Substitutions in a nanobody directed against a TerB family protein

The target was a TerB family tellurite resistance protein from an unclassified Butyrivibrio, possibly a single domain of it. The binding site was mostly helical and mixed hydrophobic side chains with many acidic ones. All structures and binding effects described here, however plausible, were computed and not measured.

Target sequence: MFLHLLKENEKEAFIDLARLAAACNGSVSEEEEITIEQYCAEMGIPLPMSHAHTLEGVLACFQDSDIRSRKIVVFEIIGLIFADGDFDEKESQFIEMIANALGISIHQVQEMLELTGRYLHVLNDILCVIEDDQFE

Starting nanobody: QVQLQESGGGLVQPGGSLRLSCAASGLSIIYAIMSWYRQAPGKERELVATTTSSGGRTQYADSVKGRFTISRDNAKNTVSLQMNSLKPEDTAVYYCNLRLATPYPLYDYWGQGTQVTVSS

The predicted pose of the binder on its target:
Amino acid sequence: MFLHLLKENEKEAFIDLARLAAACNGSVSEEEEITIEQYCAEMGIPLPMSHAHTLEGVLACFQDSDIRSRKIVVFEIIGLIFADGDFDEKESQFIEMIANALGISIHQVQEMLELTGRYLHVLNDILCVIEDDQFE
Amino acid sequence: QVQLQESGGGLVQPGGSLRLSCAASGLSIIYAIMSWYRQAPGKERELVATTTSSGGRTQYADSVKGRFTISRDNAKNTVSLQMNSLKPEDTAVYYCNLRLATPYPLYDYWGQGTQVTVSS
């Protein structure tokens, strides 16, 4: 949604973070691979080569980022995990760890989670309106 | 991995009733559009009923309106189709469908199907 607002040095680091988030449950789904490609398309970058990264190493790339970029990163990772299905304890802990490292409070994370849920409801209600004519 | 499993199909006499159930795993249905489709032998798959993510809107094909009711139970991650006043024309394989739009991918999953046969 807002990845085009990231600085150039933040864009590849975000992809590295998204790959780690997608692998959080042990495997990357086909839908997550498509999503990562679409992230690159929004940011106007080619898909970066996959490298072995530690979470700490990737998060260090954001240490000089402004608060807007850090909020965008947390919000977009929430969206990736949220759309993958169950928001289980492991995924909640992963999001909390990222947010803490980026200086985003637990209250802001909870607000982002609530807003993501409301957004998905509206988006899918719109899709339903678009498809209503299938019955007629 | 996302899976949809239909159940509740079978053989029933005209005028009878059946209740189909679809259990989803690997993805929450809370935000998804849940639908039932059916396919009769030699015909194209057709949309039967849809319920929206907000849980308040339902829509039906004209051929089943007033006889079929779609419902969802988000806590059990299931969607159901109550089929009343069944007719021979309702004979088909019934498929559960999950669609979820996100800012990036559209998720679209199908169950294996359950056979409904309405015969005297």
């Amino acid at each position: 949604m807002f990845l085009h607002l990231l600085k150039e040095n933040e864009k590849e680091a975000f992809i590295d973070l998204a790959r780690l988030a997608a692998a959080c449950n042990g495997s990357v789904s086909e839908e997550e691979e498509i999503t990562i490609e679409q992230y690159c398309a929004e940011m106007g970058i080619p898909l970066p080569m996959s490298h072995a990264h530690t979470l700490e190493g990737v998060l260090a790339c954001f240490q000089d980022s402004d608060i807007r970029s850090r909020k965008i990163v947390v919000f977009e990772i929430i969206g990736l995990i949220f759309a993958d299905g169950d928001f289980d304890e492991k995924e909640s802990q992963f999001i909390e760890m990222i947010a803490n490292a980026l200086g985003i409070s637990i209250h802001q994370v909870q607000e982002m989670l609530e807003l993501t849920g409301r957004y998905l409801h509206v988006l899918n209600d719109i899709l339903c309106v678009i498809e209503d004519d299938q019955f007629e | 991995q996302v899976q949809l499993q239909e159940s509740g199909g079978g053989l029933v006499q005209p005028g009878g009733s059946l209740r189909l159930s679809c259990a989803a795993s690997g993805l929450s249905i809370i935000y998804a559009i849940m639908s039932w489709y059916r396919q009769a032998p030699g015909k194209e798959r057709e949309l039967v009923a849809t319920t929206t993510s907000s849980g308040g809107r339902t829509q039906y094909a004209d051929s089943v309106k007033g006889r079929f009711t779609i419902s969802r139970d988000n806590a059990k991650n299931t969607v159901s189709l109550q089929m009343n006043s069944l007719k021979p024309e309702d004979t088909a394989v019934y498929y559960c469908n999950l669609r979820l739009a996100t800012p990036y991918p559209l998720y679209d999953y199908w169950g294996q199907g359950t056979q409904v046969t309405v015969s005297s």

Residues are numbered sequentially along each chain, not by an antibody scheme. At the start, the nanobody's CDR1 and CDR2 lay mainly along the target's C-terminal helix and tail, while CDR3 also reached the helix running from E31 to E42. Every substitution was made in the nanobody, and each candidate was built on, and compared with, the best design so far.

The first candidate paired I33V in CDR1 with Y104R in CDR3, and the predicted effect on binding was strongly unfavorable. Y104 had packed against target T35, Q38 and Y39 and hydrogen-bonded to E42 and the backbone of M1. Arginine formed salt bridges with target E42 and E76 but lost M1 and T35, while V33 lost target L127. Complementary charge may have been a poor exchange for a well-seated ring.

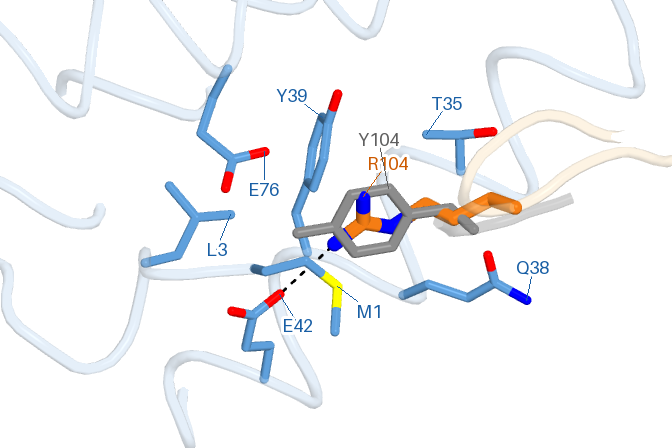
Y104R near target M1, T35, Y39, E42 and E76, with the old side chain gray, the new one orange and target residues blue. Dashes in these pictures mark polar contacts in a single prediction; the text follows the consensus of the predictions, so the two can differ.

The next candidate carried Y104L alone, and the model indicated a greatly weakened interface. The nanobody could no longer be placed reliably on the target. Leucine is hydrophobic but has neither the flat ring nor the hydroxyl of tyrosine, so hydrophobicity alone seemed insufficient here.

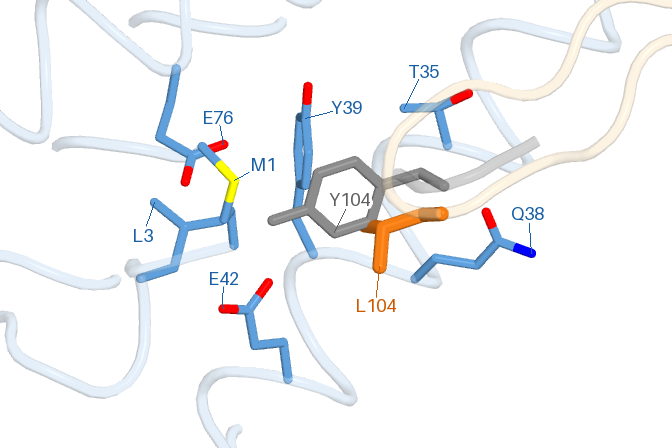
Y104L near target T35, Q38, Y39 and E42.

With R99N, A101Y and T102F together in CDR3, predicted binding was far weaker. R99 had formed a salt bridge with target E131, A101 had rested on L123 with its backbone hydrogen-bonded to N124, and T102 had only grazed the surface. No dependable binding geometry emerged. The lost charge or crowding by the new rings could have been responsible.

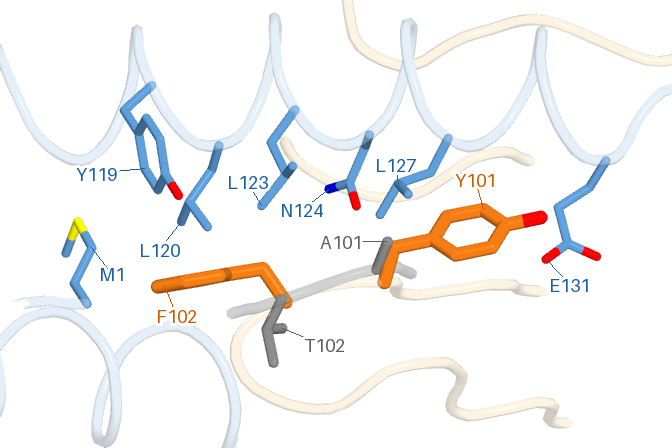
T102F and A101Y near target L120, L123, N124 and L127.

Combining Q59N in CDR2 with Y104P and Y107V was judged likely to be highly detrimental to binding. Again the placement was uncertain. Q59 had hydrogen-bonded to target D132, and Y107 had lain against E31 and A83. Removing Y104 was a plausible cause in itself, since proline can replace neither its ring nor its hydrogen bonds.

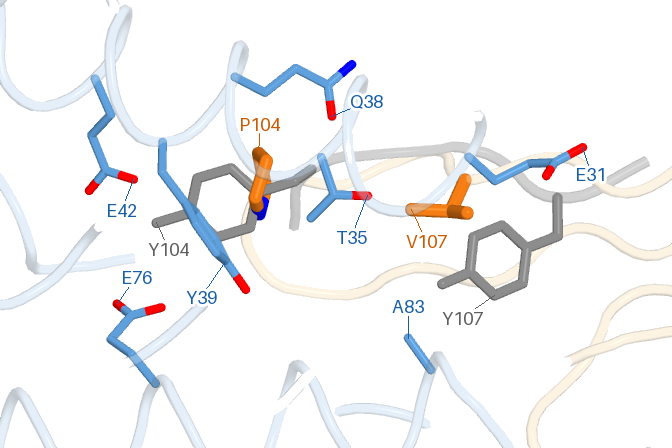
Y104P and Y107V near target E31, Y39, E42 and A83.

Given Y31L and I33G in CDR1, the model expected greatly diminished binding. Y31 had covered target F82, G117, L120 and H121, and I33 had met N124, L127 and C128. The complex could not be modelled with confidence. Shrinking both side chains probably stripped away too much packing, and glycine may also have loosened the loop.

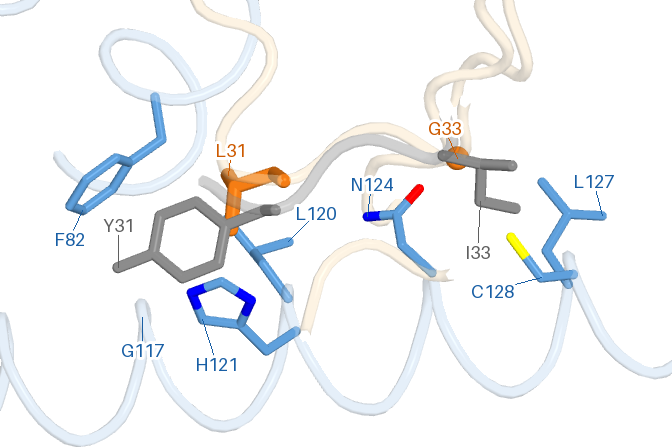
Y31L and I33G near target F82, L120, H121, N124 and L127.

A candidate with I33V and Y107F was predicted to come out ahead. V33 kept target N124 and L127 but left C128, and F107 kept E31 but left A83. Elsewhere, R99, A101 and P105 gained packing against target E131, L127 and Q38, respectively, so the small trims may have let CDR3 settle more closely. Both were carried forward. Valine's acceptability here also pointed to Y104R as the problem in the first candidate.

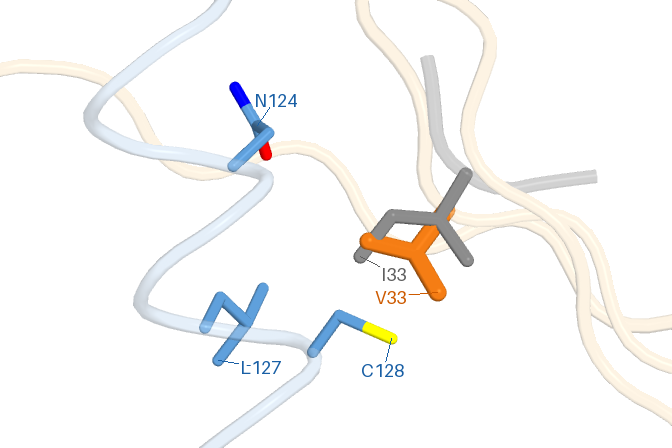
I33V near target N124, L127 and C128.

The pairing of S28F in CDR1 with L106I in CDR3 was computed to be unfavorable. The new phenylalanine met target F87 where serine had touched G85, and I106 lay on L127 as leucine had. Some contacts appeared nearby, but L27 left target D84, T52 lost a hydrogen bond to D125, and R99 lost its packing on E131. The aromatic contact apparently did not repay these shifts, and neither substitution was kept.

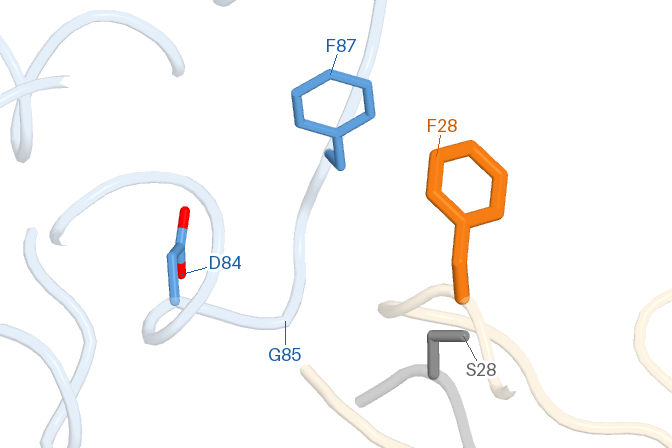
S28F near target D84, G85 and F87.

For T52A in CDR2 with Y109L in CDR3, the model indicated a much weaker interface. A52 still touched target C128 but could not hydrogen-bond to D125, although neighboring S53 and S54 took up that role. L109 lost tyrosine's hydrogen bond and packing with target E31 and found no stable partner. Both P103 and Y104 also lost target M1, suggesting a wider disturbance of CDR3.

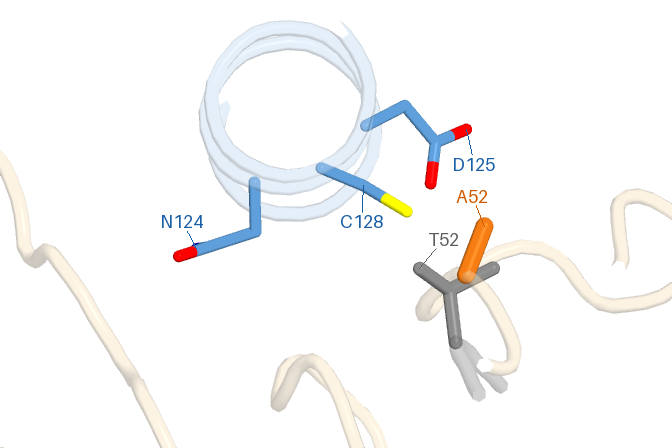
T52A near target N124, D125 and C128.

In the Y109R variant, predicted binding was weaker. Arginine replaced the hydrogen bond and ring packing at target E31 with a salt bridge. CDR1 gained contacts with target G85, while P105 lost Q38. As at position 104, a positive charge facing a glutamate seemed not to make up for the tyrosine.

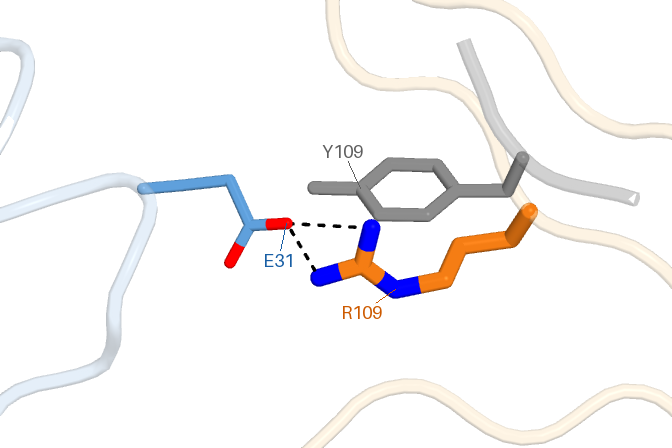
Y109R near target E31.

T50M and Q59I, both in CDR2, were together judged likely to be beneficial for binding. T50 had touched target F135, whereas the longer methionine reached C128 and E131. I59 packed against target D132 in place of glutamine's hydrogen bond, and it too left F135. Nonpolar packing near the end of the helix may have been worth more than an exposed hydrogen bond. The pair was carried forward.

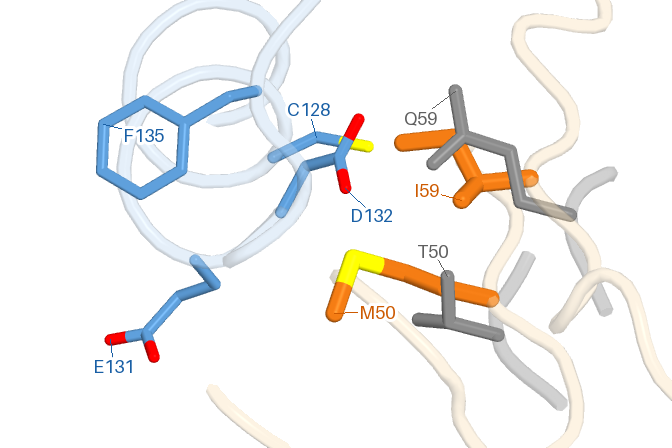
Q59I and T50M near target C128, E131, D132 and F135.

Given P105T in CDR3, the model expected improved binding. Proline had touched target I34, T35 and Q38, but threonine touched only I34, and the salt bridge from R99 to target E131 disappeared. The contacts did not explain the gain, though release from proline's backbone constraint might have contributed. T105 was retained.

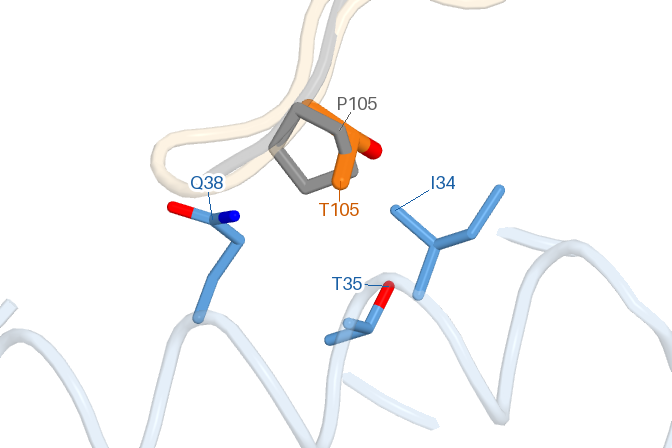
P105T near target I34, T35 and Q38.

A candidate with T105G was predicted to come out about level. Glycine made no lasting contact with the target, giving up I34, while the R99 salt bridge returned. The side chain at position 105 thus appeared to contribute little directly. The best design so far kept threonine.

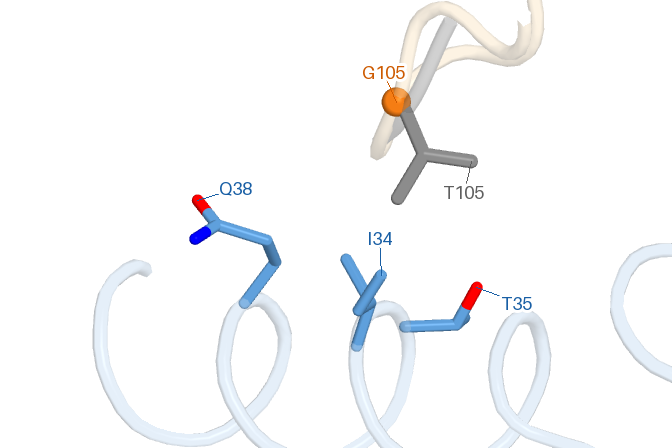
T105G near target I34, T35 and Q38.

Y31K in CDR1 was computed to be unfavorable. Lysine still lay against target F82 and L120, but the contacts with G117 and H121 and the backbone hydrogen bond to N124 were gone. A narrow, flexible chain probably covered this patch less well than a broad ring, and tyrosine stayed.

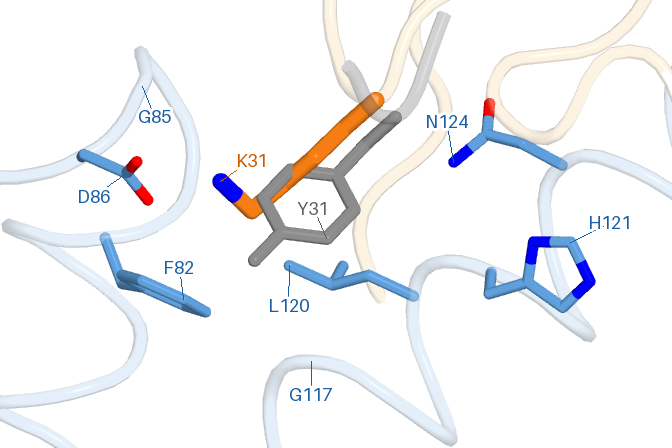
Y31K near target F82, G117, L120, H121 and N124.

For T52A, T105A and L106M together, the model indicated a stronger interface. A52 gave up target D125 but kept C128, and A105 and M106 only brushed I34 and L127, respectively. The gains lay elsewhere: R99 recovered its salt bridge, Y104 packed against target E42, and F107 reached I34. The substitutions may have let their neighbors fit better, and all three were carried forward. This also made Y109L the likelier cause of the earlier loss with T52A.

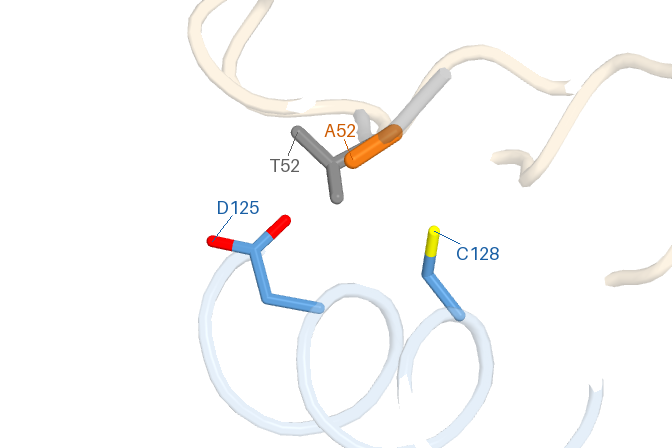
T52A near target D125 and C128.

In the variant with R57I in CDR2 and Y104S, predicted binding was far weaker. R57 had packed on target C128 and V129 and formed a salt bridge with D132, whereas isoleucine merely touched D125 and C128. Y104, by now also hydrogen-bonded to target E76, gave way to a serine that touched only Y39. Serine's hydroxyl presumably lacked the reach of tyrosine's, though the lost salt bridge may also have mattered.

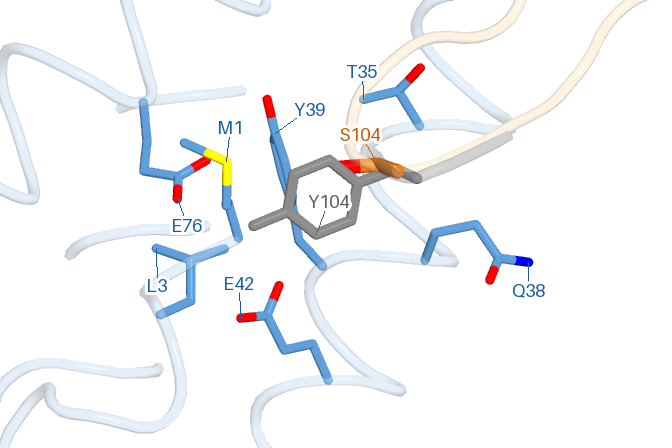
Y104S near target M1, T35, Q38, Y39, E42 and E76.

S53N in CDR2, with A101S and P103L in CDR3, was judged likely to be highly detrimental to binding. Yet N53 kept the hydrogen bond to target H121 and added packing there, S101 kept L123 and N124, and L103 kept M1 and Y119. The contacts offered no explanation. A hydroxyl beside a leucine, or the loss of proline's rigidity, might have carried a cost.

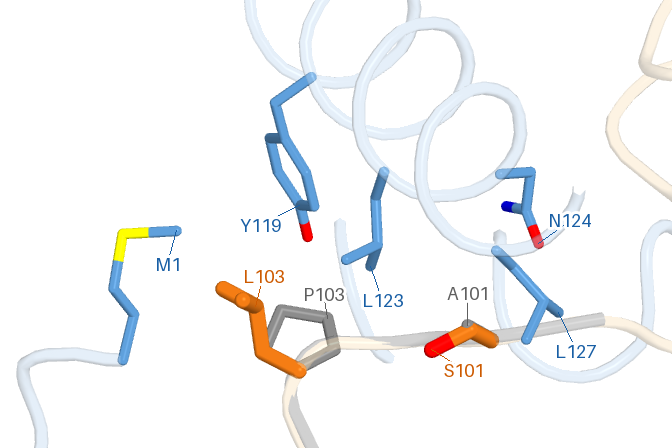
A101S and P103L near target M1, Y119, L123 and N124.

Given L100I and F107Y in CDR3, the model expected diminished binding. Position 100 barely met the target with either side chain. Y107 hydrogen-bonded to target T35 and the backbone of E31 but lost phenylalanine's contact with I34, and Y109 lost its packing on E31. New hydrogen bonds, including some from S53, were apparently not enough.

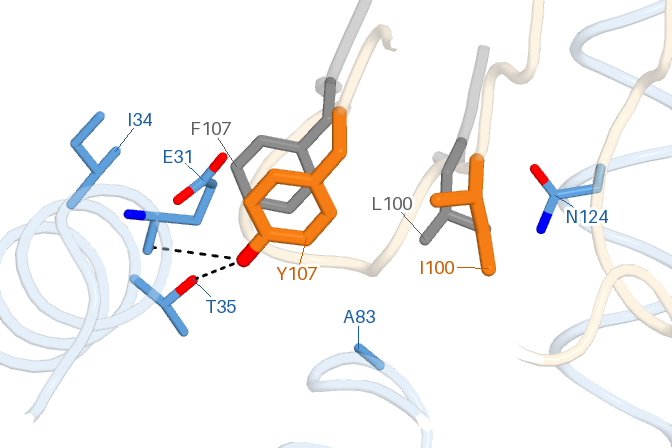
F107Y and L100I near target E31, I34, T35, A83 and N124.

A candidate with A52S, I59Q and F107Y was predicted to fall behind. S52 still touched target C128, and Q59 regained its hydrogen bond to D132. Y107 again left target I34, this time for A83, while Y104 lost its packing on E42 and its hydrogen bond to E76. Both candidates restoring Y107 had fared worse, which suggested a preference for phenylalanine, although neither isolated it.

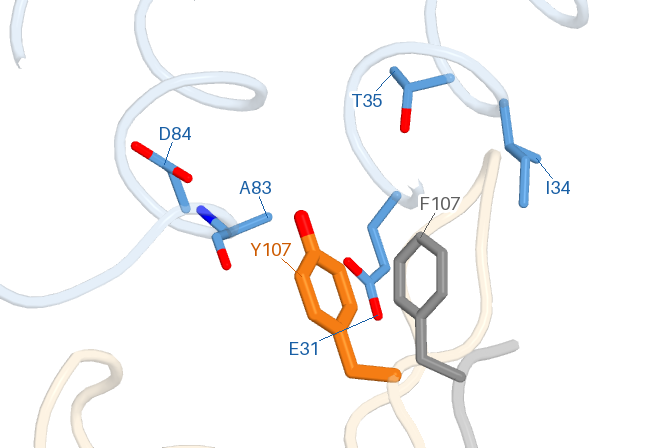
F107Y near target E31, I34, T35 and A83.

The best design overall therefore carried I33V, T50M, T52A, Q59I, P105A, L106M and Y107F. It was predicted to bind far better than the starting nanobody, with a confidently modelled interface.

Final nanobody: QVQLQESGGGLVQPGGSLRLSCAASGLSIIYAVMSWYRQAPGKERELVAMTASSGGRTIYADSVKGRFTISRDNAKNTVSLQMNSLKPEDTAVYYCNLRLATPYAMFDYWGQGTQVTVSS

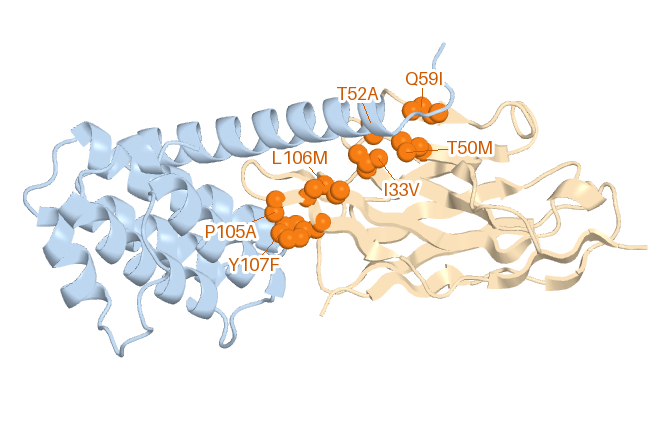
The final complex, with the target pale blue, the nanobody pale orange and side chains that differ from the start as orange spheres.

For this target, the predictions favored tyrosine at three nanobody positions: Y104 between target M1, Y39, E42 and E76, Y31 over F82, L120 and H121, and Y109 against E31. Every candidate that replaced one fared worse, even when arginine offered a salt bridge. Around those anchors they favored nonpolar side chains, with V33, M50, A52 and I59 along the target stretch from N124 to D132, and F107 against E31 and I34. Position 105 did better with threonine than proline and also accepted glycine or alanine.

The predictions further supported keeping R57 and R99 opposite target D132 and E131, and leaving A101 and P103 in place, although these were changed only in combinations. They argued against shrinking the aromatic anchors, crowding the middle of CDR3, or adding charges and hydrogen bonds at the expense of close packing.